Interviewer: What surface does the binder cover? The target is an ADP-ribosyl cyclase/cyclic ADP-ribose hydrolase from the NPAAA clade, and the binder is an 84-residue miniprotein.

Target: MKSTASSSSYTHWIHDVFLNFRGDDTRETIVSHLYAALSNAGINTFIDDNILKGTVLGAELVRTIQGSQISIIVFSENYASSNWCLNELVEIMESRIAYGQKAVPLFYHVDPSHVRNQEGGFGQQLEALAQNCLPQGLNDEVLMIWKNSLWEAANLAGWHAVNFRTWLRGG

Starting binder: DEEEKKEYALQIFGIVYAVWSQLFGDSEKGKSIIKRFEKYLSKPPELSKEELLEIFKKVFESMFSFYPGRFDEDNLDELLEIFE

This is the structural model for those sequences.
């Protein structure tokens, strides 16, 4: 469907769905099942197994995120321990504004309020990541960007997957 | 536990359905599929495991009609193992 290339550049989605997730928490559970279910439903889904990648998103990955019609953000217990997940999240939230991409948060064994307000163990991981993994002199600015993106994404997530009607309205 | 498996399967199904709705829900075929399953979406009934599997299978088969050649029974079997 997307590969026909008969429309303008802003309507040329590369993928139907982009999955953003913490692999250690989710890859062998909900992400594996969701990828299979979406693929079986004929939905072209990109999954980034980025275990060997650096801390900066490459241009090809940025283009892939920007070219996805829907992004599913799978929040989980250790999501905020990954600067890669958070940097992808920032790009997703920017793509919502720039390209009309839809973002759909999914809370997997994590309290949505802890994501929204960066509290509890989730908040502690985020602070530790900022102190330990960000370049000197940039910690406060990048941390603020990550916090704003988490807050925005979790405010989209007043909805849970178990309520189909809520999902349709919140989507 | 079987109730937990039912809840998990319903979450996966709900996500796939929500995504499908965003992509294709405005089409004539998409509106037809939404109308067919409307009663399950507006009043989530107490459903047996077998009833959930049947509904899930029918929804996927209906979605397959938009994407000839994309349906893969091996992937569907893997997903259905969540119900087992």
């Amino acid at each position: 469907m997307k590969s026909t290339a008969s429309s303008s550049s802003y309507t040329h989605w590369i993928h139907d769905v982009f999955l953003n997730f913490r692999g250690d928490d989710t890859r062998e559970t909900i992400v594996s099942h969701l990828y299979a279910a979406l693929s079986n439903a004929g939905i072209n889904t990109f999954i980034d197994d980025n275990i060997l990648k650096g801390t900066v998103l490459g241009a090809e990955l940025v283009r892939t995120i920007q070219g996805s019609q829907i992004s599913i953000i799978v929040f989980s217990e250790n999501y905020a321990s990954s600067n890669w997940c958070l940097n992808e999240l920032v790009e997703i939230m920017e793509s919502r504004i720039a390209y009309g991409q839809k973002a759909v948060p999914l809370f997997y064994h994590v309290d949505p309020s802890h994501v929204r307000n960066q509290e509890g163990g989730f908040g502690q991981q985020l602070e530790a990541l900022a102190q330990n993994c960000l370049p000197q002199g940039l910690n406060d600015e990048v941390l603020m960007i990550w916090k704003n993106s988490l807050w925005e994404a979790a405010n989209l997530a007043g909805w849970h997957a178990v309520n189909f009607r809520t999902w349709l309205r919140g989507g | 536990d079987e109730e937990e498996k039912k809840e998990y399967a319903l979450q996966i199904f709900g996500i796939v359905y929500a995504v499908w709705s965003q992509l294709f829900g405005d089409s004539e075929k998409g509106k037809s599929i939404i109308k067919r399953f409307e009663k399950y979406l507006s009043k989530p009934p107490e459903l047996s495991k077998e009833e959930l599997l049947e509904i899930f299978k029918k929804v996927f088969e209906s979605m397959f009609s938009f994407y000839p050649g994309r349906f893969d029974e091996d992937n569907l079997d893997e997903l259905l193992e969540i119900f087992e």

Designer: It covers a target helix running through His33, Ala37 and Ala41, hydrophobic strand residues such as Ile70 and Leu106, and loops carrying Asp16, Ile43 and Phe164. The binder's first helix makes most of the contact. All structures and outcomes here are model predictions, and experiments might show different binding effects.

Interviewer: The first candidate combines L23F and L79M. How does it fare?

Designer: It underperforms the starting design in silico. Binder Leu23 originally rests against target Asp16, Ile43, Gln69 and Ile70, and binder Leu79 against target Ala37. The candidate cannot be placed reliably, so neither edit can be singled out.

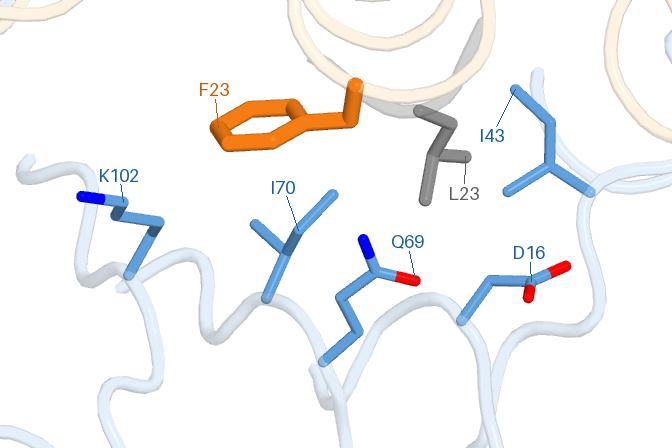
L23F near target Asp16, Ile43, Gln69 and Ile70, with the old side chain gray, the new one orange and target residues blue. Here and below, any dashes link polar atoms that lie close in one sampled model; the description keeps to bonds found in a majority of the models.

Interviewer: What about F13M with M63Q?

Designer: That pair underperforms in silico. Neither position holds a steady contact with the target, before or after. The binder shifts, its Ile15 reaching target Trp159 and its Arg70 leaving target Gly42, so the effect may be indirect.

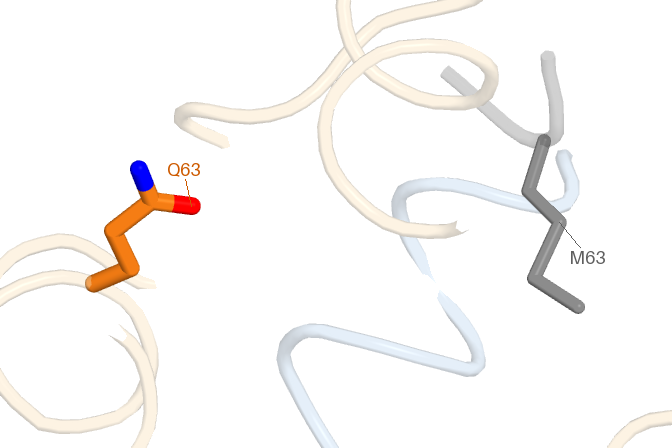
M63Q, with the old binder laid onto the new pose and no target residue close enough to draw.

Interviewer: And N75S, in the fourth helix?

Designer: It comes out about level in silico. Binder Asn75 lies against target Asn40, and serine makes a backbone hydrogen bond with that residue as the pose shifts. One modest contact seems to replace another, and the starting design stays.

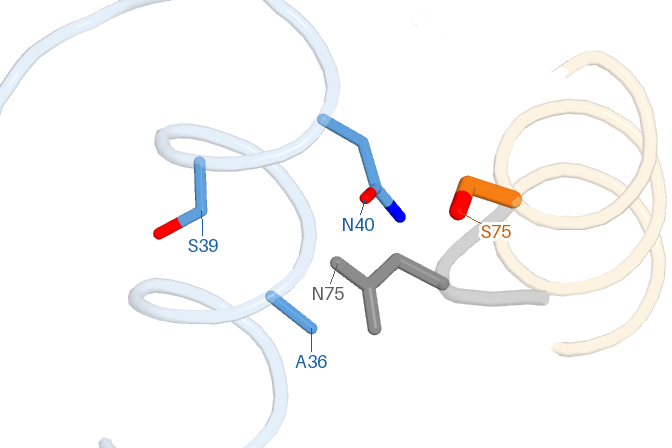
N75S beside target Ala36, Ser39 and Asn40.

Interviewer: What does L23F do alone?

Designer: The candidate underperforms in silico. Phenylalanine keeps target Asp16, Gln69 and Ile70 but loses Ile43, while binder Leu10 comes off target Phe164. A flat ring probably fits this spot less well than a branched leucine.

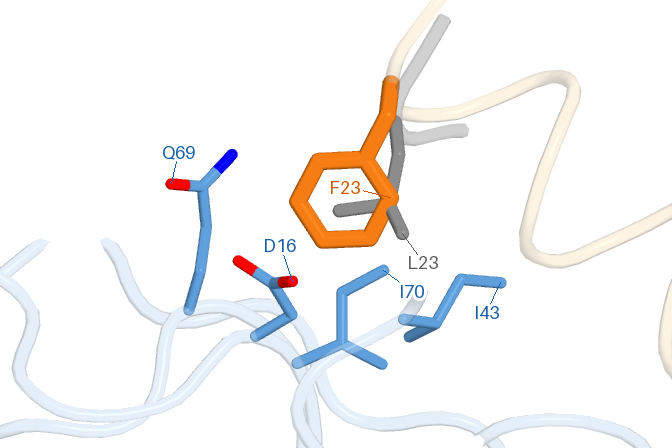
L23F among target Asp16, Ile43, Gln69 and Ile70.

Interviewer: Next come G14S and Y67R.

Designer: Together they outperform the start in silico. Binder Gly14 only grazes target Phe164, whereas serine sits against it. In a binder loop, Tyr67 has no steady partner, but the positively charged arginine forms a salt bridge with target Asp16. Binder Trp20 also gains target Ile43. Either edit could be responsible, and both carry forward in the best design so far.

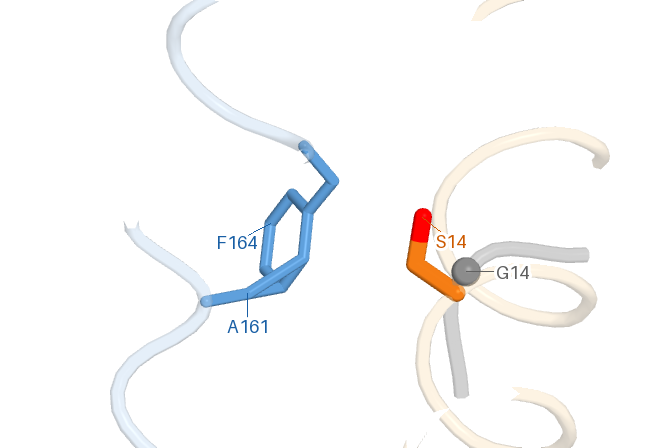
G14S beside target Ala161 and Phe164.

Interviewer: What happens with I12K on that design?

Designer: In silico it underperforms by a wide margin. Lysine touches target His33 just as isoleucine does, but the pose moves, and binder Tyr8 loses its packing and hydrogen bond with that histidine. A charge may be poorly tolerated so near target Ile30 and Leu34.

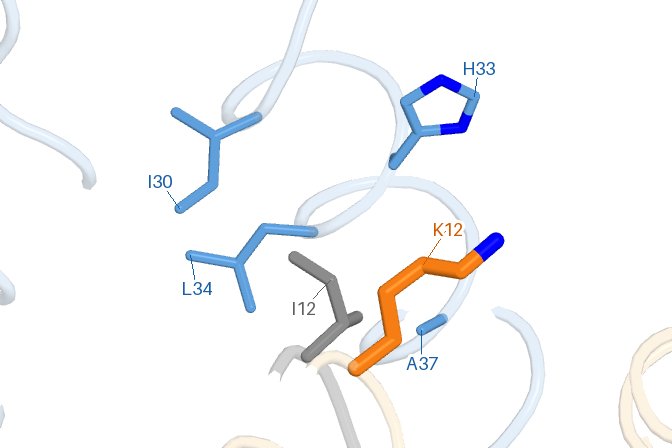
I12K near target Ile30, His33, Leu34 and Ala37.

Interviewer: And L52P, in the third helix?

Designer: This one underperforms in silico. Neither residue has a steady target contact, and binder Ile15 even gains target Trp159, so the contacts don't explain it. Proline lacks the backbone hydrogen that helices use for bonding and may disturb the fold.

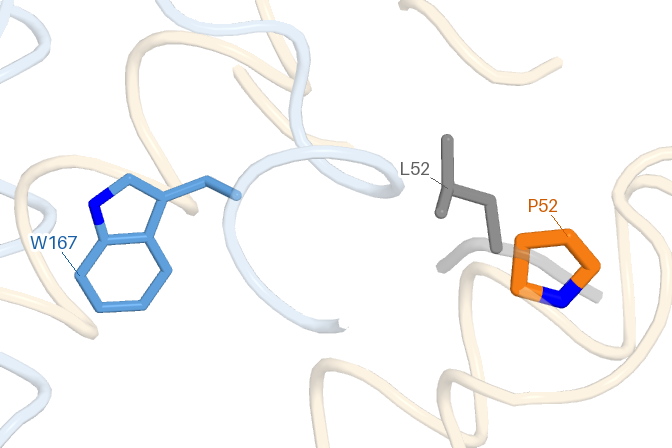
L52P with target Trp167.

Interviewer: How does N75L compare?

Designer: It roughly matches the best design so far in silico and is not kept. Binder Asn75 now only brushes target Ser39 and Asn40, while leucine settles on Ala36. With serine also neutral earlier, this position appears permissive.

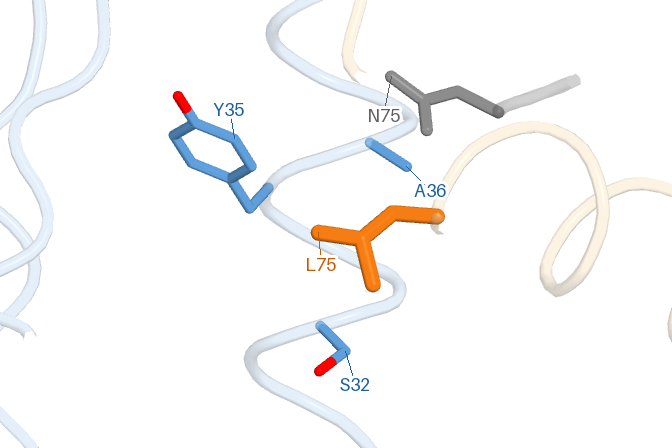
N75L near target Ser32, Tyr35 and Ala36, with the old binder laid onto the new pose.

Interviewer: What of Q22I with F24Y?

Designer: The combination underperforms in silico. Binder Gln22 spans target Ile70, Lys102 and Trp159. The shorter isoleucine misses the tryptophan, as does binder Val19 in the shifted pose. Position 24 skims the target with either ring. Losing Trp159 may matter, though the edits aren't separated.

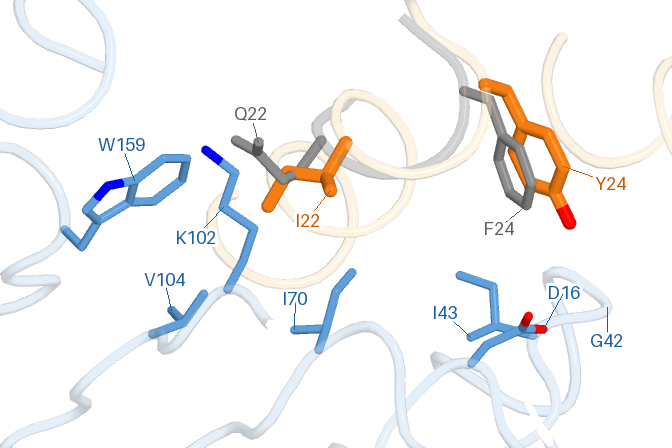
Q22I and F24Y near target Asp16, Ile43, Ile70, Lys102 and Trp159.

Interviewer: Suppose L23F comes with F24V.

Designer: Then the candidate underperforms heavily in silico. Binder Phe23 again misses target Ile43, and Val24 lacks even the glancing contact that Phe24 has with it. The pose shifts, taking binder Trp20 off Ile43 and binder Ala18 and Val19 off target Trp159. That wider loss of packing could explain the size of the drop.

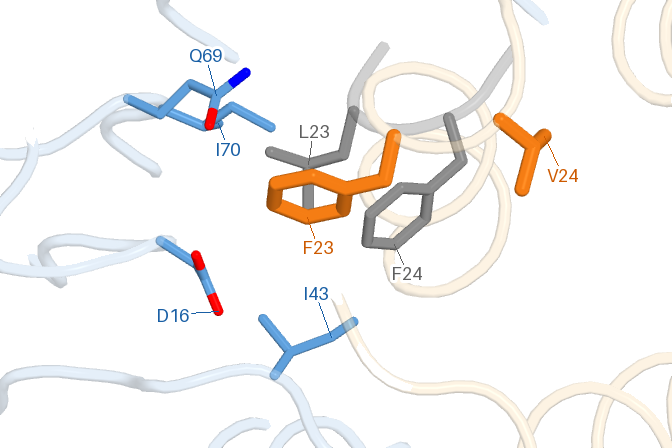
L23F and F24V with target Asp16, Ile43, Gln69 and Ile70.

Interviewer: How about S14L and M63V?

Designer: They underperform in silico. Leucine keeps the serine's contact with target Phe164 and adds Trp167, but valine loses the methionine's contact with target Ala41. The binder shifts, its Val19 leaving target Trp159 and its Trp20 leaving target Ile43. Extra bulk at 14 or shorter reach at 63 could be the cause.

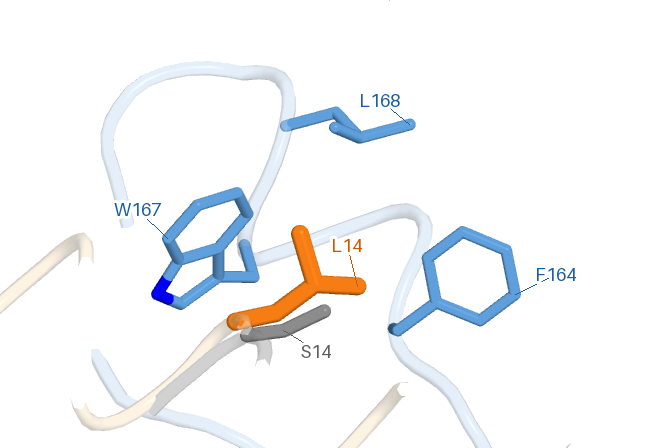
S14L beside target Phe164, Trp167 and Leu168.

Interviewer: What does V16S do, in the middle of the first helix?

Designer: It makes little difference in silico and isn't carried forward. Binder Val16 touches target Ala37 and Leu38, and serine keeps only Ala37. The Leu38 contact from this position seems dispensable.

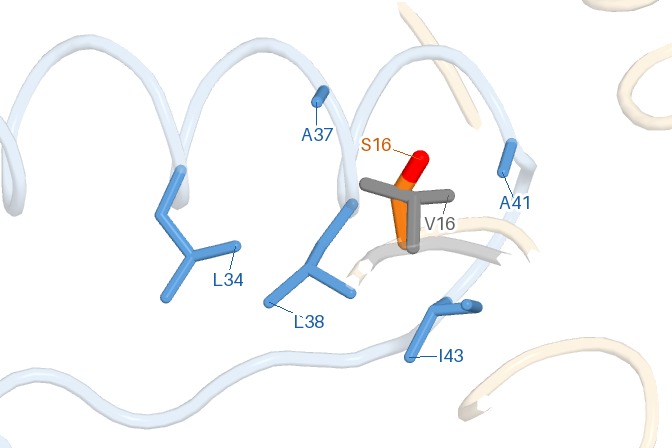
V16S among target Leu34, Ala37, Leu38 and Ala41.

Interviewer: And I12M?

Designer: The result is about even in silico, so isoleucine stays. Methionine extends from target His33 to Leu34 and Ala37, but binder Ile15 loses target Leu34 and binder Val19 loses target Trp159. Gains and losses may cancel. Set beside lysine, this suggests that a long side chain is acceptable here if uncharged.

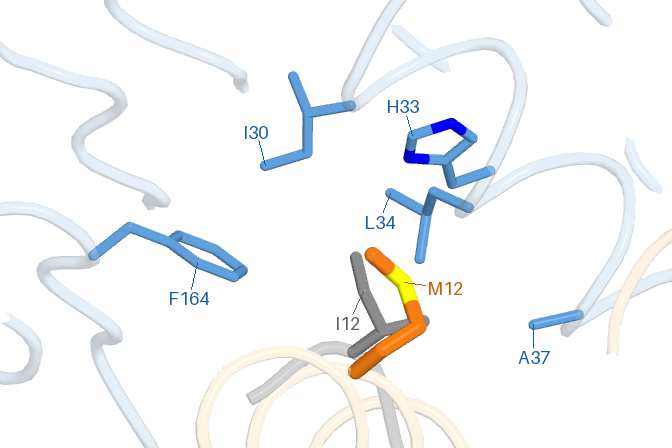
I12M with target Ile30, His33, Leu34, Ala37 and Phe164.

Interviewer: What about P44A, in the second helix?

Designer: It outperforms the best design so far in silico and takes its place. Binder Pro44 just grazes target Trp167, and alanine has no steady contact. The pose adjusts, bringing binder Ile15 onto target Phe164 and binder Trp20 onto target Ala41, while binder Tyr8 loses a hydrogen bond to the target's Ile30 backbone. Alanine suits helices and may help the binder seat itself indirectly.

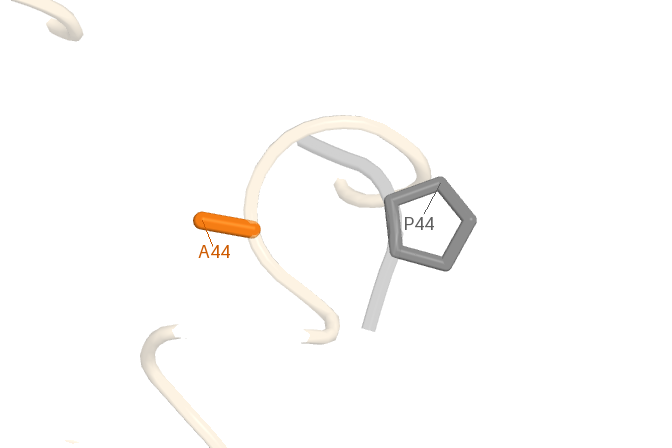
P44A, with the old binder laid onto the new pose and no target residue near enough to draw.

Interviewer: From there, how do Y8D and I12V fare?

Designer: The pair underperforms in silico. Binder Tyr8 hydrogen-bonds to target His33 and lies against His33, Phe164 and Trp167. Aspartate only skims target Ile30, Tyr108 and His109. Valine at 12 sits more firmly on target Ile30, His33 and Leu34 than isoleucine does, but in the shifted pose binder Gln11 and Ile15 leave target Phe164. The missing ring is a plausible cause.

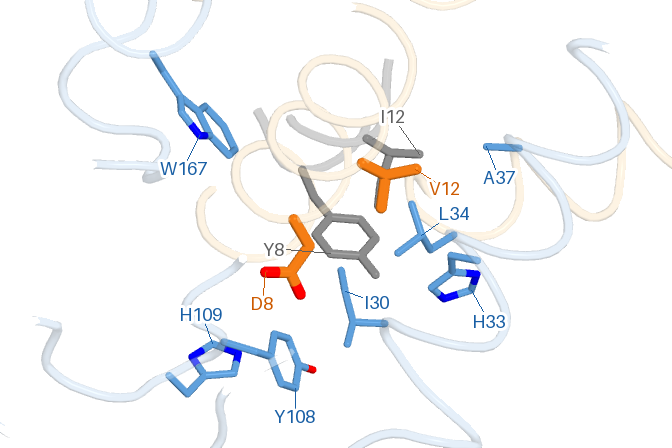
Y8D and I12V near target Ile30, His33, Leu34, Tyr108, His109 and Trp167.

Interviewer: And L23S with R67T?

Designer: That candidate underperforms severely in silico. It removes both binder Leu23's packing around target Ile43 and Ile70 and binder Arg67's bonds to target Asp16 and the Gly42 backbone. No reliable pose emerges. Small polar residues probably cannot cover this patch, though each edit's share is unknown.

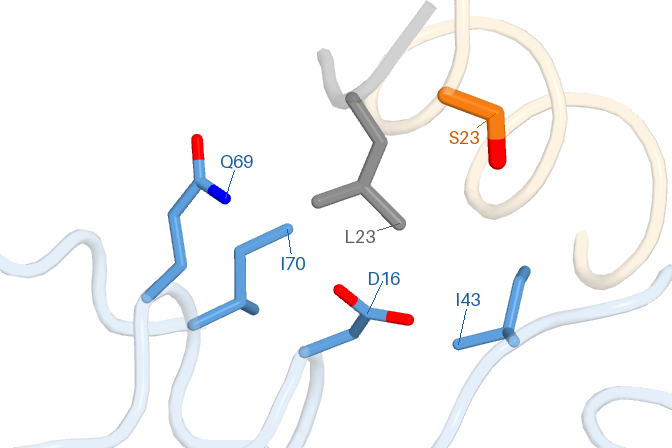
L23S near target Asp16, Ile43, Gln69 and Ile70, with the variant laid onto the earlier design's pose.

Interviewer: What does Y8D do by itself?

Designer: Alone, it also underperforms in silico. Aspartate meets target Ile30 and Tyr108 and hydrogen-bonds to His109, but gives up the tyrosine's hold on His33, Phe164 and Trp167. Binder Gln11 and Ile15 again leave target Phe164. The new polar contact apparently cannot replace a ring lying among other rings.

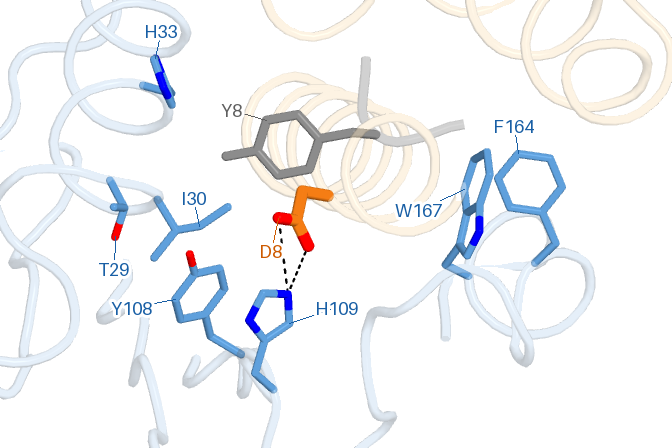
Y8D with target Ile30, His33, Tyr108, His109, Phe164 and Trp167.

Interviewer: Which design is best overall?

Designer: The one carrying G14S, Y67R and P44A. It far outperforms the start in silico, and its interface is predicted with confidence.

Final binder: DEEEKKEYALQIFSIVYAVWSQLFGDSEKGKSIIKRFEKYLSKAPELSKEELLEIFKKVFESMFSFRPGRFDEDNLDELLEIFE

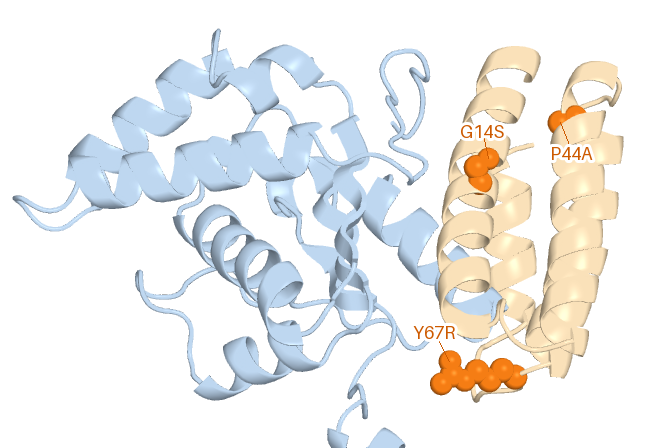
The final complex, with the target pale blue, the binder pale orange and side chains that differ from the start as orange spheres.

Interviewer: So what does this target want from a binder?

Designer: The predictions favor a first helix with a largely hydrophobic face. Binder Tyr8 supplies a hydrogen-bonding ring for target His33, Phe164 and Trp167. Binder Ile15, Val19 and Trp20 cover the stretch from target Leu34 to Ile43, binder Gln22 reaches target Trp159, and a branched leucine at 23 fits against target Ile43 and Ile70.

They also favor serine at binder position 14 together with arginine at 67, which pairs with target Asp16, and alanine at 44. Binder Phe60 and Met63 add packing on target Ala41. Position 12 accepts isoleucine or methionine, 16 tolerates serine, and 75 is permissive.

The edits to avoid, by these predictions, are lysine at 12, aspartate at 8, phenylalanine at 23 and proline at 52. Shrinking 23 and 67 together is disfavored too, and a new local contact seems to be worth little when the rest of the first helix loses its packing.